Researcher: The target is a DUF4440 domain-containing protein from Actinomycetota, with this sequence: MALIDDLLELERGFWASAGTTSYYETHMSDNGLCVFSFGHLDKEGTKAGVESAGPWTHFDFNDIQVHVLDDHAATISYRADADRDGKPYRAMVTSVYSRATGKWQLVVHQQTELAET

The starting nanobody, numbered sequentially, is: QVQLQESGGGLVQTGGSLRLSCKASGRNFKYYAAAWSRQAPGKQREFVASIYPGGILIYYSGSVKGRFTVSRDNAKETVYLQMNDLKPEDSAVYYCAATAVFFFGRPTDDFQYWGRGTQVTVSS

Backbone model:
């Protein structure tokens, strides 16, 4: 199976895990970061946010690109098109993954919400 | 889960000042966005001010900009609203609100946790 399929499966797992932290315990690096316009949150701050999240009604990924950096590092970028209770959300997404620990784990995640329309 | 308790409301003359406090209980409040809203009798609740984690990103409604200042002290798990140059139109119940910030999704709606409110009354 191609690396793109592995990383997409991991990304879908993160998007599907709203409201629970168990997926993050396994698949986010202990020194991982999520980046926002106000700054960044570490793994503990990230998990605090997930506990309050509600599930998506639907989400889909488009325009997917993967860049292999080396044997242990890759990035994945895509446009997310999602919906929660009829409220649309669209963003450009970049995630950085490492398998220095022996399995792919999220190290950096950033979303840039698409403006209006 | 986060519980919020407002204090500092009361009666004040036009042109006066008050400082509201919102004490949070629960883990990880420093990772939450916080806000103040207000509701006067017979009116819809309206946004007053918000402050994001880190204390740098701050928003005000147009009706209070320049008169009110929101701030936070994460060590005390407290958010403040300094209200200066108060007007009769500022009379309302003031509510503190908080929500976690999400990165694989948005909150389900506006702010997820709300206090019981504190009354501010500005006499003419």
């Amino acid at each position: 199976m191609a690396l793109i399929d592995d990383l997409l499966e991991l990304e879908r797992g993160f998007w599907a895990s709203a409201g629970t932290t168990s997926y993050y315990e396994t698949h986010m690096s202990d020194n991982g970061l999520c980046v926002f316009s106000f700054g960044h949150l570490d793994k503990e701050g990230t998990k605090a946010g997930v506990e309050s999240a509600g599930p998506w009604t639907h989400f889909d990924f488009n325009d997917i690109q993967v860049h292999v950096l080396d044997d242990h590092a890759a990035t994945i970028s895509y446009r997310a098109d999602a919906d929660r209770d009829g409220k649309p959300y669209r963003a450009m997404v970049t995630s950085v993954y490492s398998r220095a620990t022996g399995k792919w784990q999220l190290v950096v995640h950033q979303q840039t919400e698409l403006a209006e329309t | 889960q986060v519980q919020l308790q407002e204090s500092g409301g009361g009666l004040v003359q036009t042109g006066g000042s008050l400082r509201l406090s919102c004490k949070a209980s629960g883990r990880n409040f420093k990772y939450y966005a916080a806000a103040w809203s207000r509701q006067a009798p017979g009116k819809q609740r309206e946004f007053v001010a918000s402050i994001y984690p880190g204390g740098i990103l701050i928003y005000y409604s147009g009706s209070v900009k320049g008169r009110f200042t929101v701030s936070r002290d994460n060590a005390k798990e407290t958010v403040y609203l300094q209200m200066n140059d108060l007007k009769p139109e500022d009379s309302a119940v003031y509510y503190c609100a908080a929500t976690a910030v999400f990165f694989f999704g948005r909150p389900t709606d506006d702010f997820q946790y709300w206090g019981r409110g504190t009354q501010v009354t500005v006499s003419s």

Modeller: All structures and effects here are computed from models of the binding interface, not measured.

Researcher: The first step is Ala100Ser + Val101Pro + Phe103Leu, in the binder's CDR3. What happens?

Modeller: The starting design has no reliable placement, so the old residues have no contacts to describe. The trio is predicted to boost binding and becomes the template for further edits. Ser100 hydrogen bonds to the target's Ser52 and Gly49 backbone, and rests against its Ser52 and Ala53. Pro101 meets target Phe38, and Leu103 meets target Ala53. A small polar group and a stiffer loop may help CDR3 settle, though the credit can't be divided.

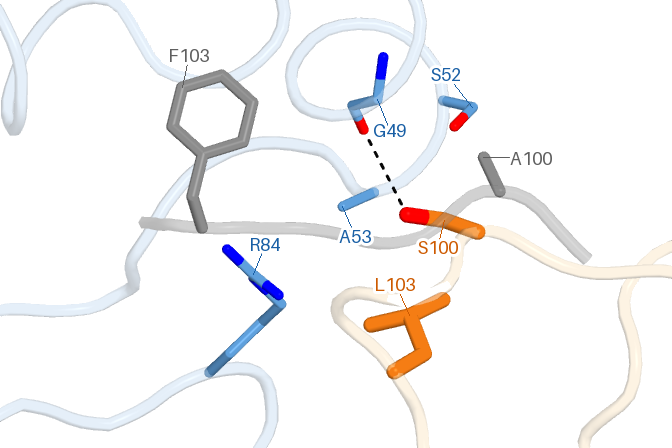
Phe103Leu and Ala100Ser near target Gly49, Ser52, Ala53 and Arg84, with the old binder overlaid on the new pose; old side chains are gray, new ones orange and target residues blue. These views use one predicted model apiece and draw its polar contacts as dashes; some don't hold up in repeat predictions, and the text doesn't count them.

Researcher: What about Tyr32Phe in CDR1 + Leu57Val in CDR2?

Modeller: Tyr32 lies against the target's Ser52, and Leu57 against its Phe38. Predicted affinity rises, and both edits join the template. The new residues keep the same partners, so the contacts don't explain the gain.

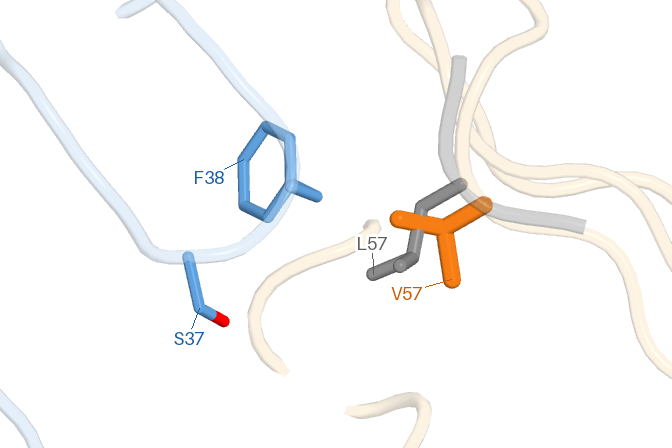
Leu57Val beside target Ser37 and Phe38.

Researcher: Next is Ser100Tyr + Phe102Thr, both in CDR3.

Modeller: Ser100 bonds to the target's Gly49 and Ser52. Phe102 nestles among target Phe36, Phe38, Leu41, Gly49, Val50 and Ala53, and its backbone hydrogen bonds to target Arg84. This pair is predicted to diminish binding, so the template stays. The binder shifts, Tyr100 touches target Ala48 without the serine's bonds, and Thr102 only grazes the pocket. Either the lost bonds or the underfilled hydrophobic pocket could be responsible.

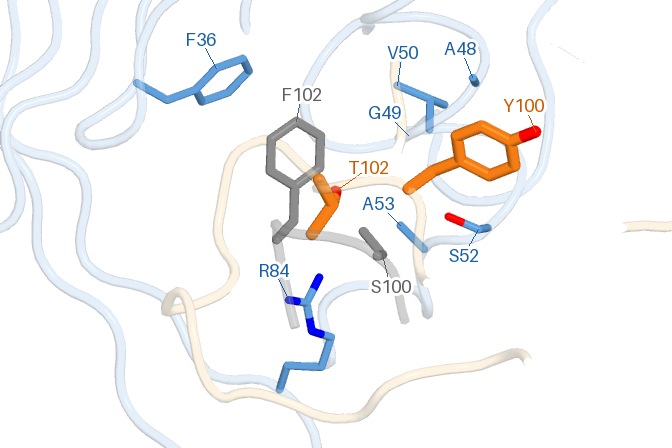
Phe102Thr and Ser100Tyr with target Phe36, Val50, Arg84 and nearby helix residues.

Researcher: And Tyr52Gly in CDR2 + Ser100Ala?

Modeller: The binder's Tyr52 leans on target Phe38, while Ser100 supplies those two hydrogen bonds. Predicted affinity falls sharply, and the pair is dropped. The pose moves and Gly52 has no lasting contact. Ala100 still touches the target's Ser52 and Ala53, but lacks a hydroxyl for bonding. This step alone can't separate the two losses.

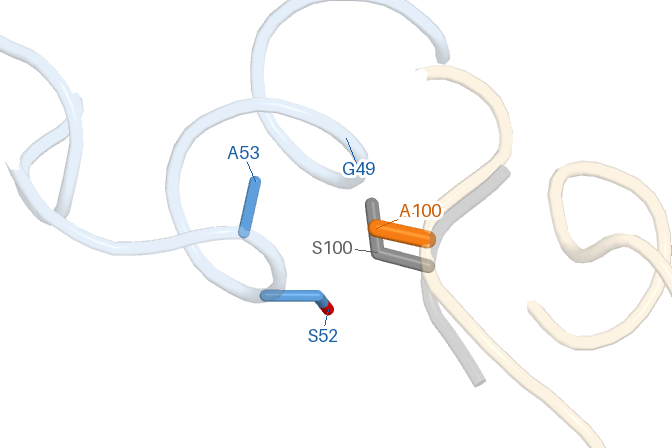
Ser100Ala beside target Gly49, Ser52 and Ala53.

Researcher: How does Pro101Ser fare alone?

Modeller: Pro101 sits against the target's Phe38. The swap is predicted to diminish binding severely, so proline stays. The binder no longer has a dependable pose. Serine is more flexible and more polar, which probably suits neither the loop nor the aromatic partner.

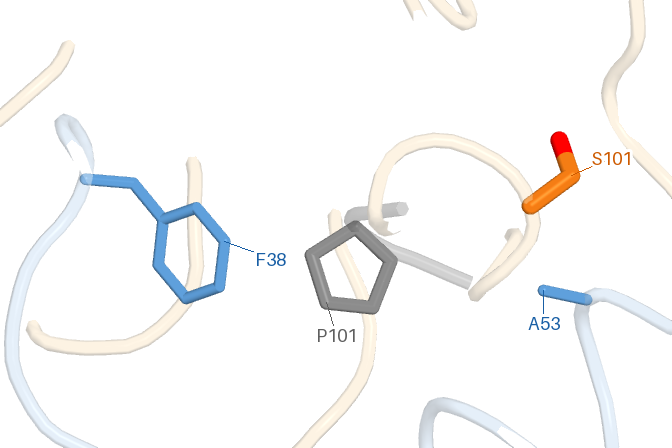
Pro101Ser near target Phe38 and Ala53, with the variant overlaid on the earlier design's pose.

Researcher: What does Tyr31Thr do in CDR1?

Modeller: Tyr31 covers Glu44, Gly45 and Ala48 on the target's helix. With threonine, predicted affinity falls steeply, and the edit is discarded. No convincing pose remains. A short, branched side chain probably can't span the surface that the flat ring covers.

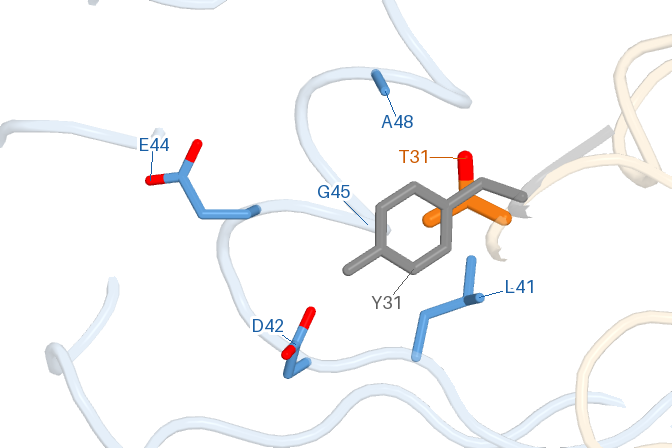
Tyr31Thr near target Asp42, Glu44, Gly45 and Ala48.

Researcher: Suppose we take Ser100Met + Leu103Ser.

Modeller: Ser100 is bonded to the target's helix, and Leu103 contacts target Ala53 and Arg84. Together the edits are predicted to diminish binding, leaving the template unchanged. In a shifted pose, Met100 touches target Ala48 and Gly49 without hydrogen bonding, and Ser103 just brushes Arg84. The binder's Tyr31 also leaves Ala48. Lost bonds and lost nonpolar contact may both contribute.

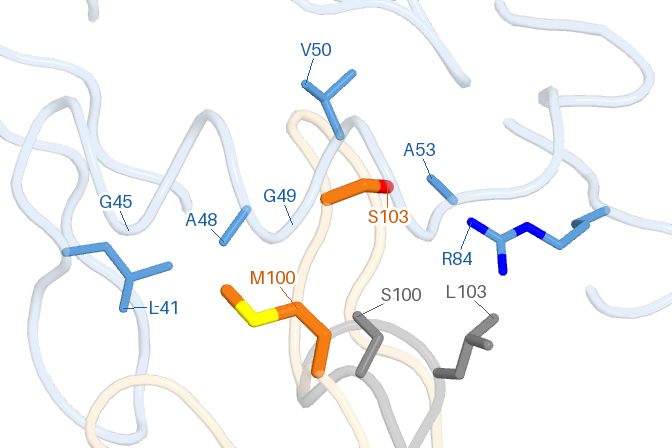
Ser100Met and Leu103Ser with target Ala48, Gly49, Ala53 and Arg84.

Researcher: What about Pro53Phe in CDR2 + Asp110Thr in CDR3?

Modeller: The binder's Pro53 rests on target Phe38, and Asp110 has only slight contact with target Lys87. Predicted affinity falls a long way, and neither edit is kept. The model can't place this variant with confidence. A bulky ring might crowd Phe38, or removing a negative charge near the lysine might matter.

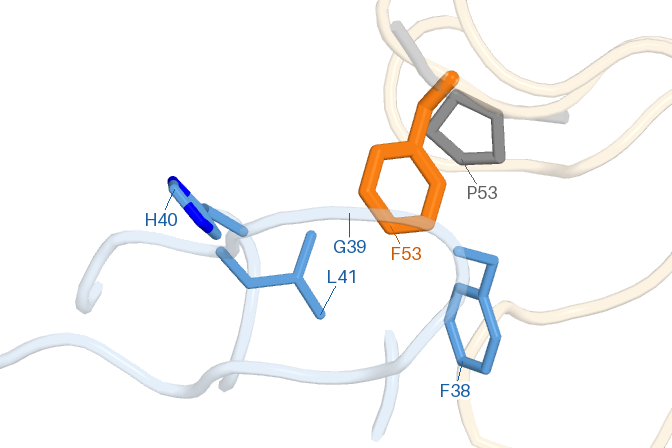
Pro53Phe beside target Phe38, Gly39, His40 and Leu41.

Researcher: Then comes Tyr31Arg + Phe102Val.

Modeller: Tyr31 lies along the target's helix, and Phe102 fills the pocket by target Phe36 and Val50. The combination is predicted to diminish binding greatly and is set aside. There is no trustworthy pose. Arginine might complement target Glu44, but two aromatic rings with broad contacts are gone, and either could be the cause.

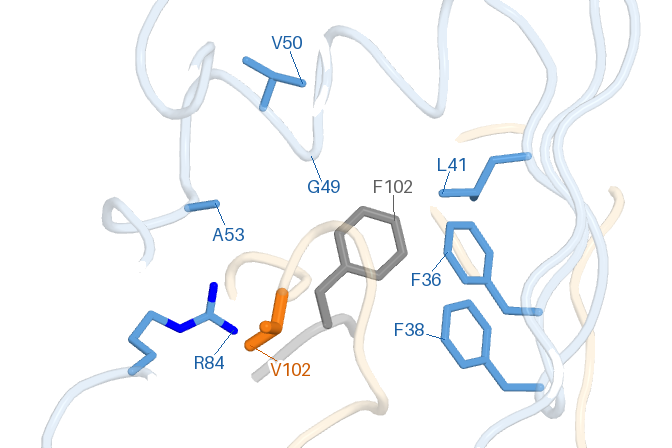
Phe102Val among target Phe36, Phe38, Leu41 and Val50.

Researcher: What happens with Tyr52Gly by itself?

Modeller: The template's Tyr52 still touches target Phe38. This time predicted affinity rises, and the edit is carried forward. Gly52 makes no stable contact, but the binder's Pro101 gains target Gly49 and its Gln112 hydrogen bonds to target Ser52, while its Tyr31 loses Ala48. Removing the ring may let the loops seat better. It also suggests that the earlier paired loss came from Ser100Ala, alone or in combination with the glycine.

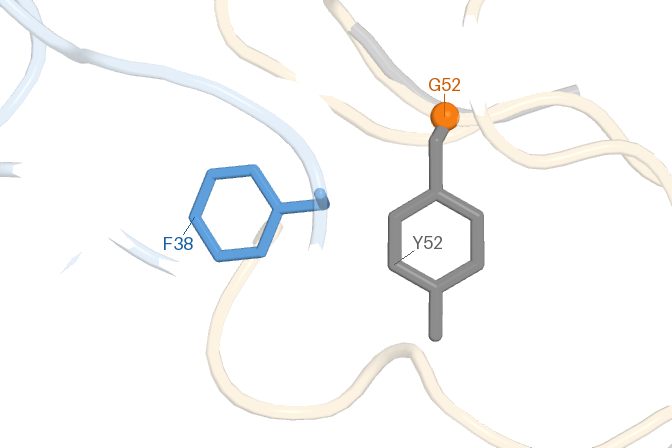
Tyr52Gly beside target Phe38.

Researcher: And Phe111Tyr, in CDR3?

Modeller: Phe111 has no consistent contact with the target. Predicted affinity is essentially unchanged, so the template keeps phenylalanine. Tyr111 also stays clear, which probably explains the indifference. Elsewhere, the binder's Ser100 takes over from Gln112 in bonding to target Ser52, and its Arg106 gains contact with target Asp85.

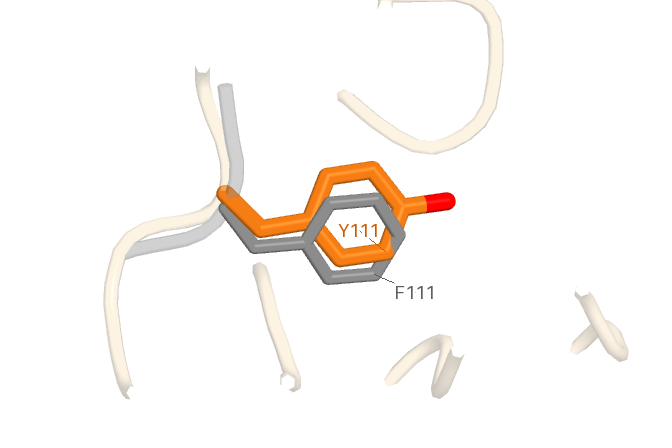
Phe111Tyr, with no target residue close enough to draw.

Researcher: How about Asn28Leu in CDR1?

Modeller: Asn28 touches the target's Ala48. Leucine is predicted to boost binding and enters the template. It lies against target Glu44, which also gains a salt bridge from the binder's Arg27 and a hydrogen bond from its Tyr31. Leucine may cover the glutamate's nonpolar stem while positioning those neighbours around its charged tip.

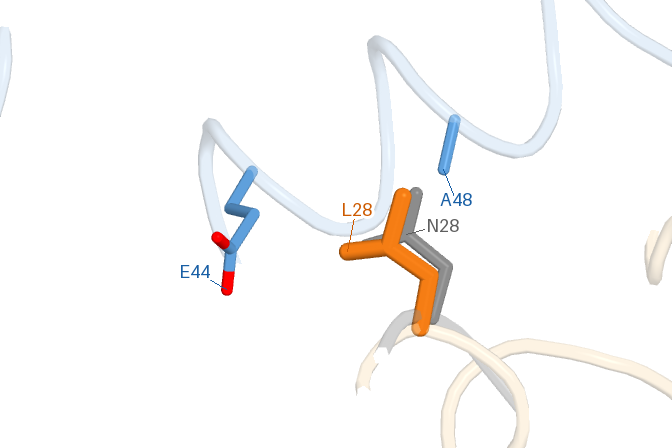
Asn28Leu with target Glu44 and Ala48.

Researcher: Consider Ser100Ala + Pro101Gly + Arg106Gly, all in CDR3.

Modeller: Ser100 bonds to the target's Gly49 backbone, and Pro101 touches its Phe38 and Gly49. Arg106 forms a salt bridge with target Asp85 and bonds to the Arg84 backbone, though it sits near the positive charges of target Arg84 and Lys87. Predicted affinity falls heavily, and the template stands. No reliable pose emerges. The edits strip away polar anchors and probably loosen the loop, but their shares are unknown.

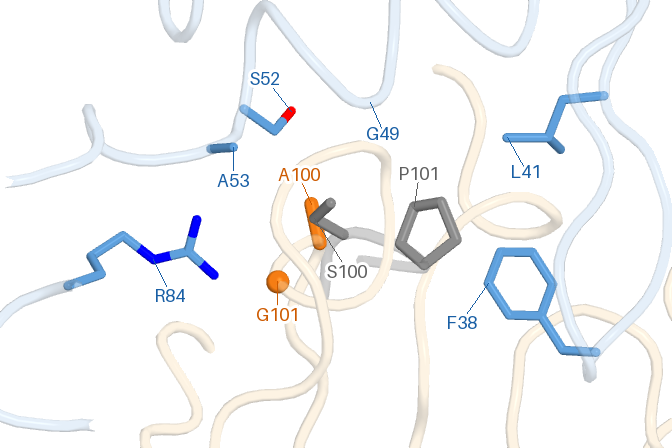
Ser100Ala and Pro101Gly near target Phe38, Gly49, Ser52 and Ala53.

Researcher: What does Phe32Tyr do?

Modeller: Phe32 presses against the target's Ser52. Restoring tyrosine is predicted to diminish binding, so phenylalanine remains. Tyr32 scarcely reaches that serine, whose hydrogen bond passes from the binder's Gln112 to Ser100. The hydroxyl may hinder close seating of the ring, suggesting that Tyr32Phe contributed to the earlier paired gain.

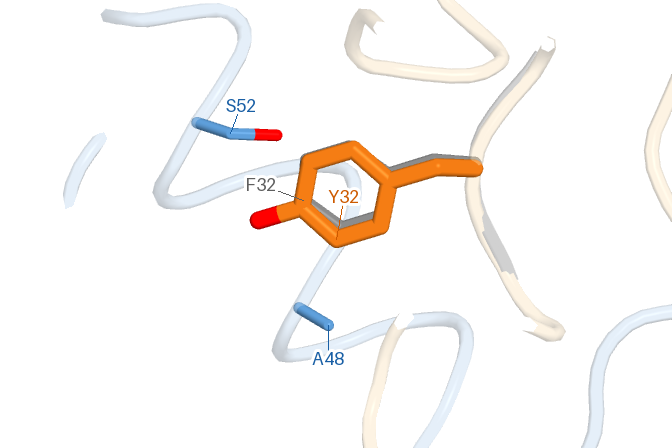
Phe32Tyr beside target Ala48 and Ser52.

Researcher: And Pro101Ala?

Modeller: Pro101 contacts target Phe38 and Gly49. Alanine is predicted to diminish binding substantially and is not adopted. It keeps Phe38 but loses Gly49, and Ser100 again replaces Gln112 in bonding to target Ser52. Since both serine and alanine fare badly here, proline's ring and backbone constraint probably matter more than simply being nonpolar.

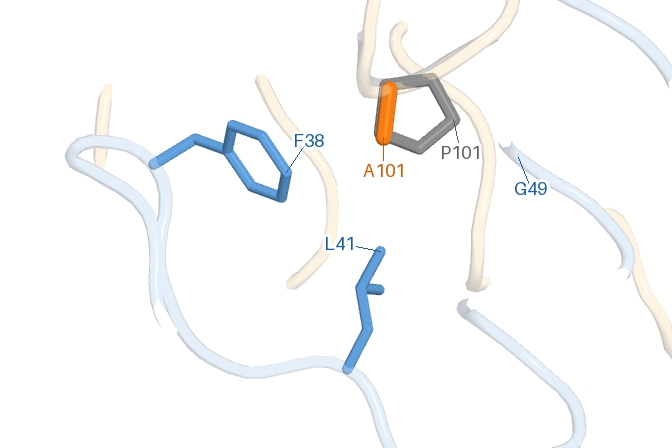
Pro101Ala with target Phe38, Leu41 and Gly49.

Researcher: Which design is best overall?

Modeller: The one carrying Asn28Leu + Tyr32Phe + Tyr52Gly + Leu57Val + Ala100Ser + Val101Pro + Phe103Leu. Its interface is confidently modelled, and its predicted affinity is far above that of the start. Its sequence is: QVQLQESGGGLVQTGGSLRLSCKASGRLFKYFAAAWSRQAPGKQREFVASIGPGGIVIYYSGSVKGRFTVSRDNAKETVYLQMNDLKPEDSAVYYCAATSPFLFGRPTDDFQYWGRGTQVTVSS

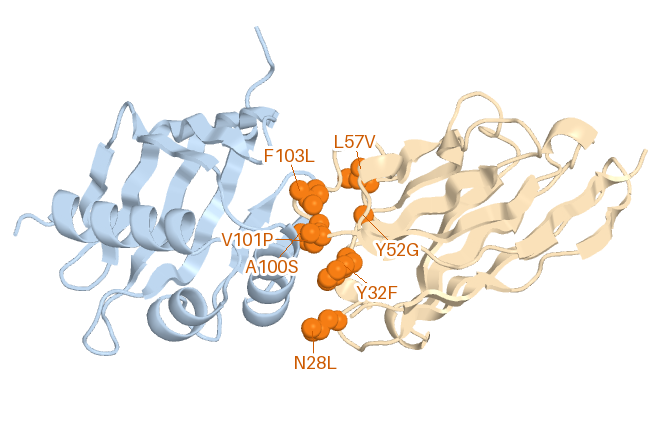
The final complex, with the target pale blue, the binder pale orange and side chains that differ from the start as orange spheres.

Researcher: So what does this target want from a binder?

Modeller: The predictions favor a CDR3 with small, hydrogen-bonding Ser100 against the target's helix, rigid Pro101 beside target Phe38, and aromatic Phe102 in the hydrophobic pocket. The binder's Pro53, Val57 and Phe104 also surround Phe38, and its Leu103 covers target Ala53. The evidence for Pro101 is direct, whereas that for Ser100 and Phe102 comes from combined edits.

In CDR1, they favor Tyr31 along the helix, Leu28 and positive Arg27 at target Glu44, and a ring without a hydroxyl at position 32. At the rim, the binder's Arg106 and Asp110 pair with target Asp85 and Lys87, and its Gln112 bonds to target Ser52.

The predictions argue against shrinking the aromatics at binder positions 31 and 102, loosening 101, or giving up the serine at 100. At binder position 52 they prefer glycine to tyrosine, even though that surrenders a contact.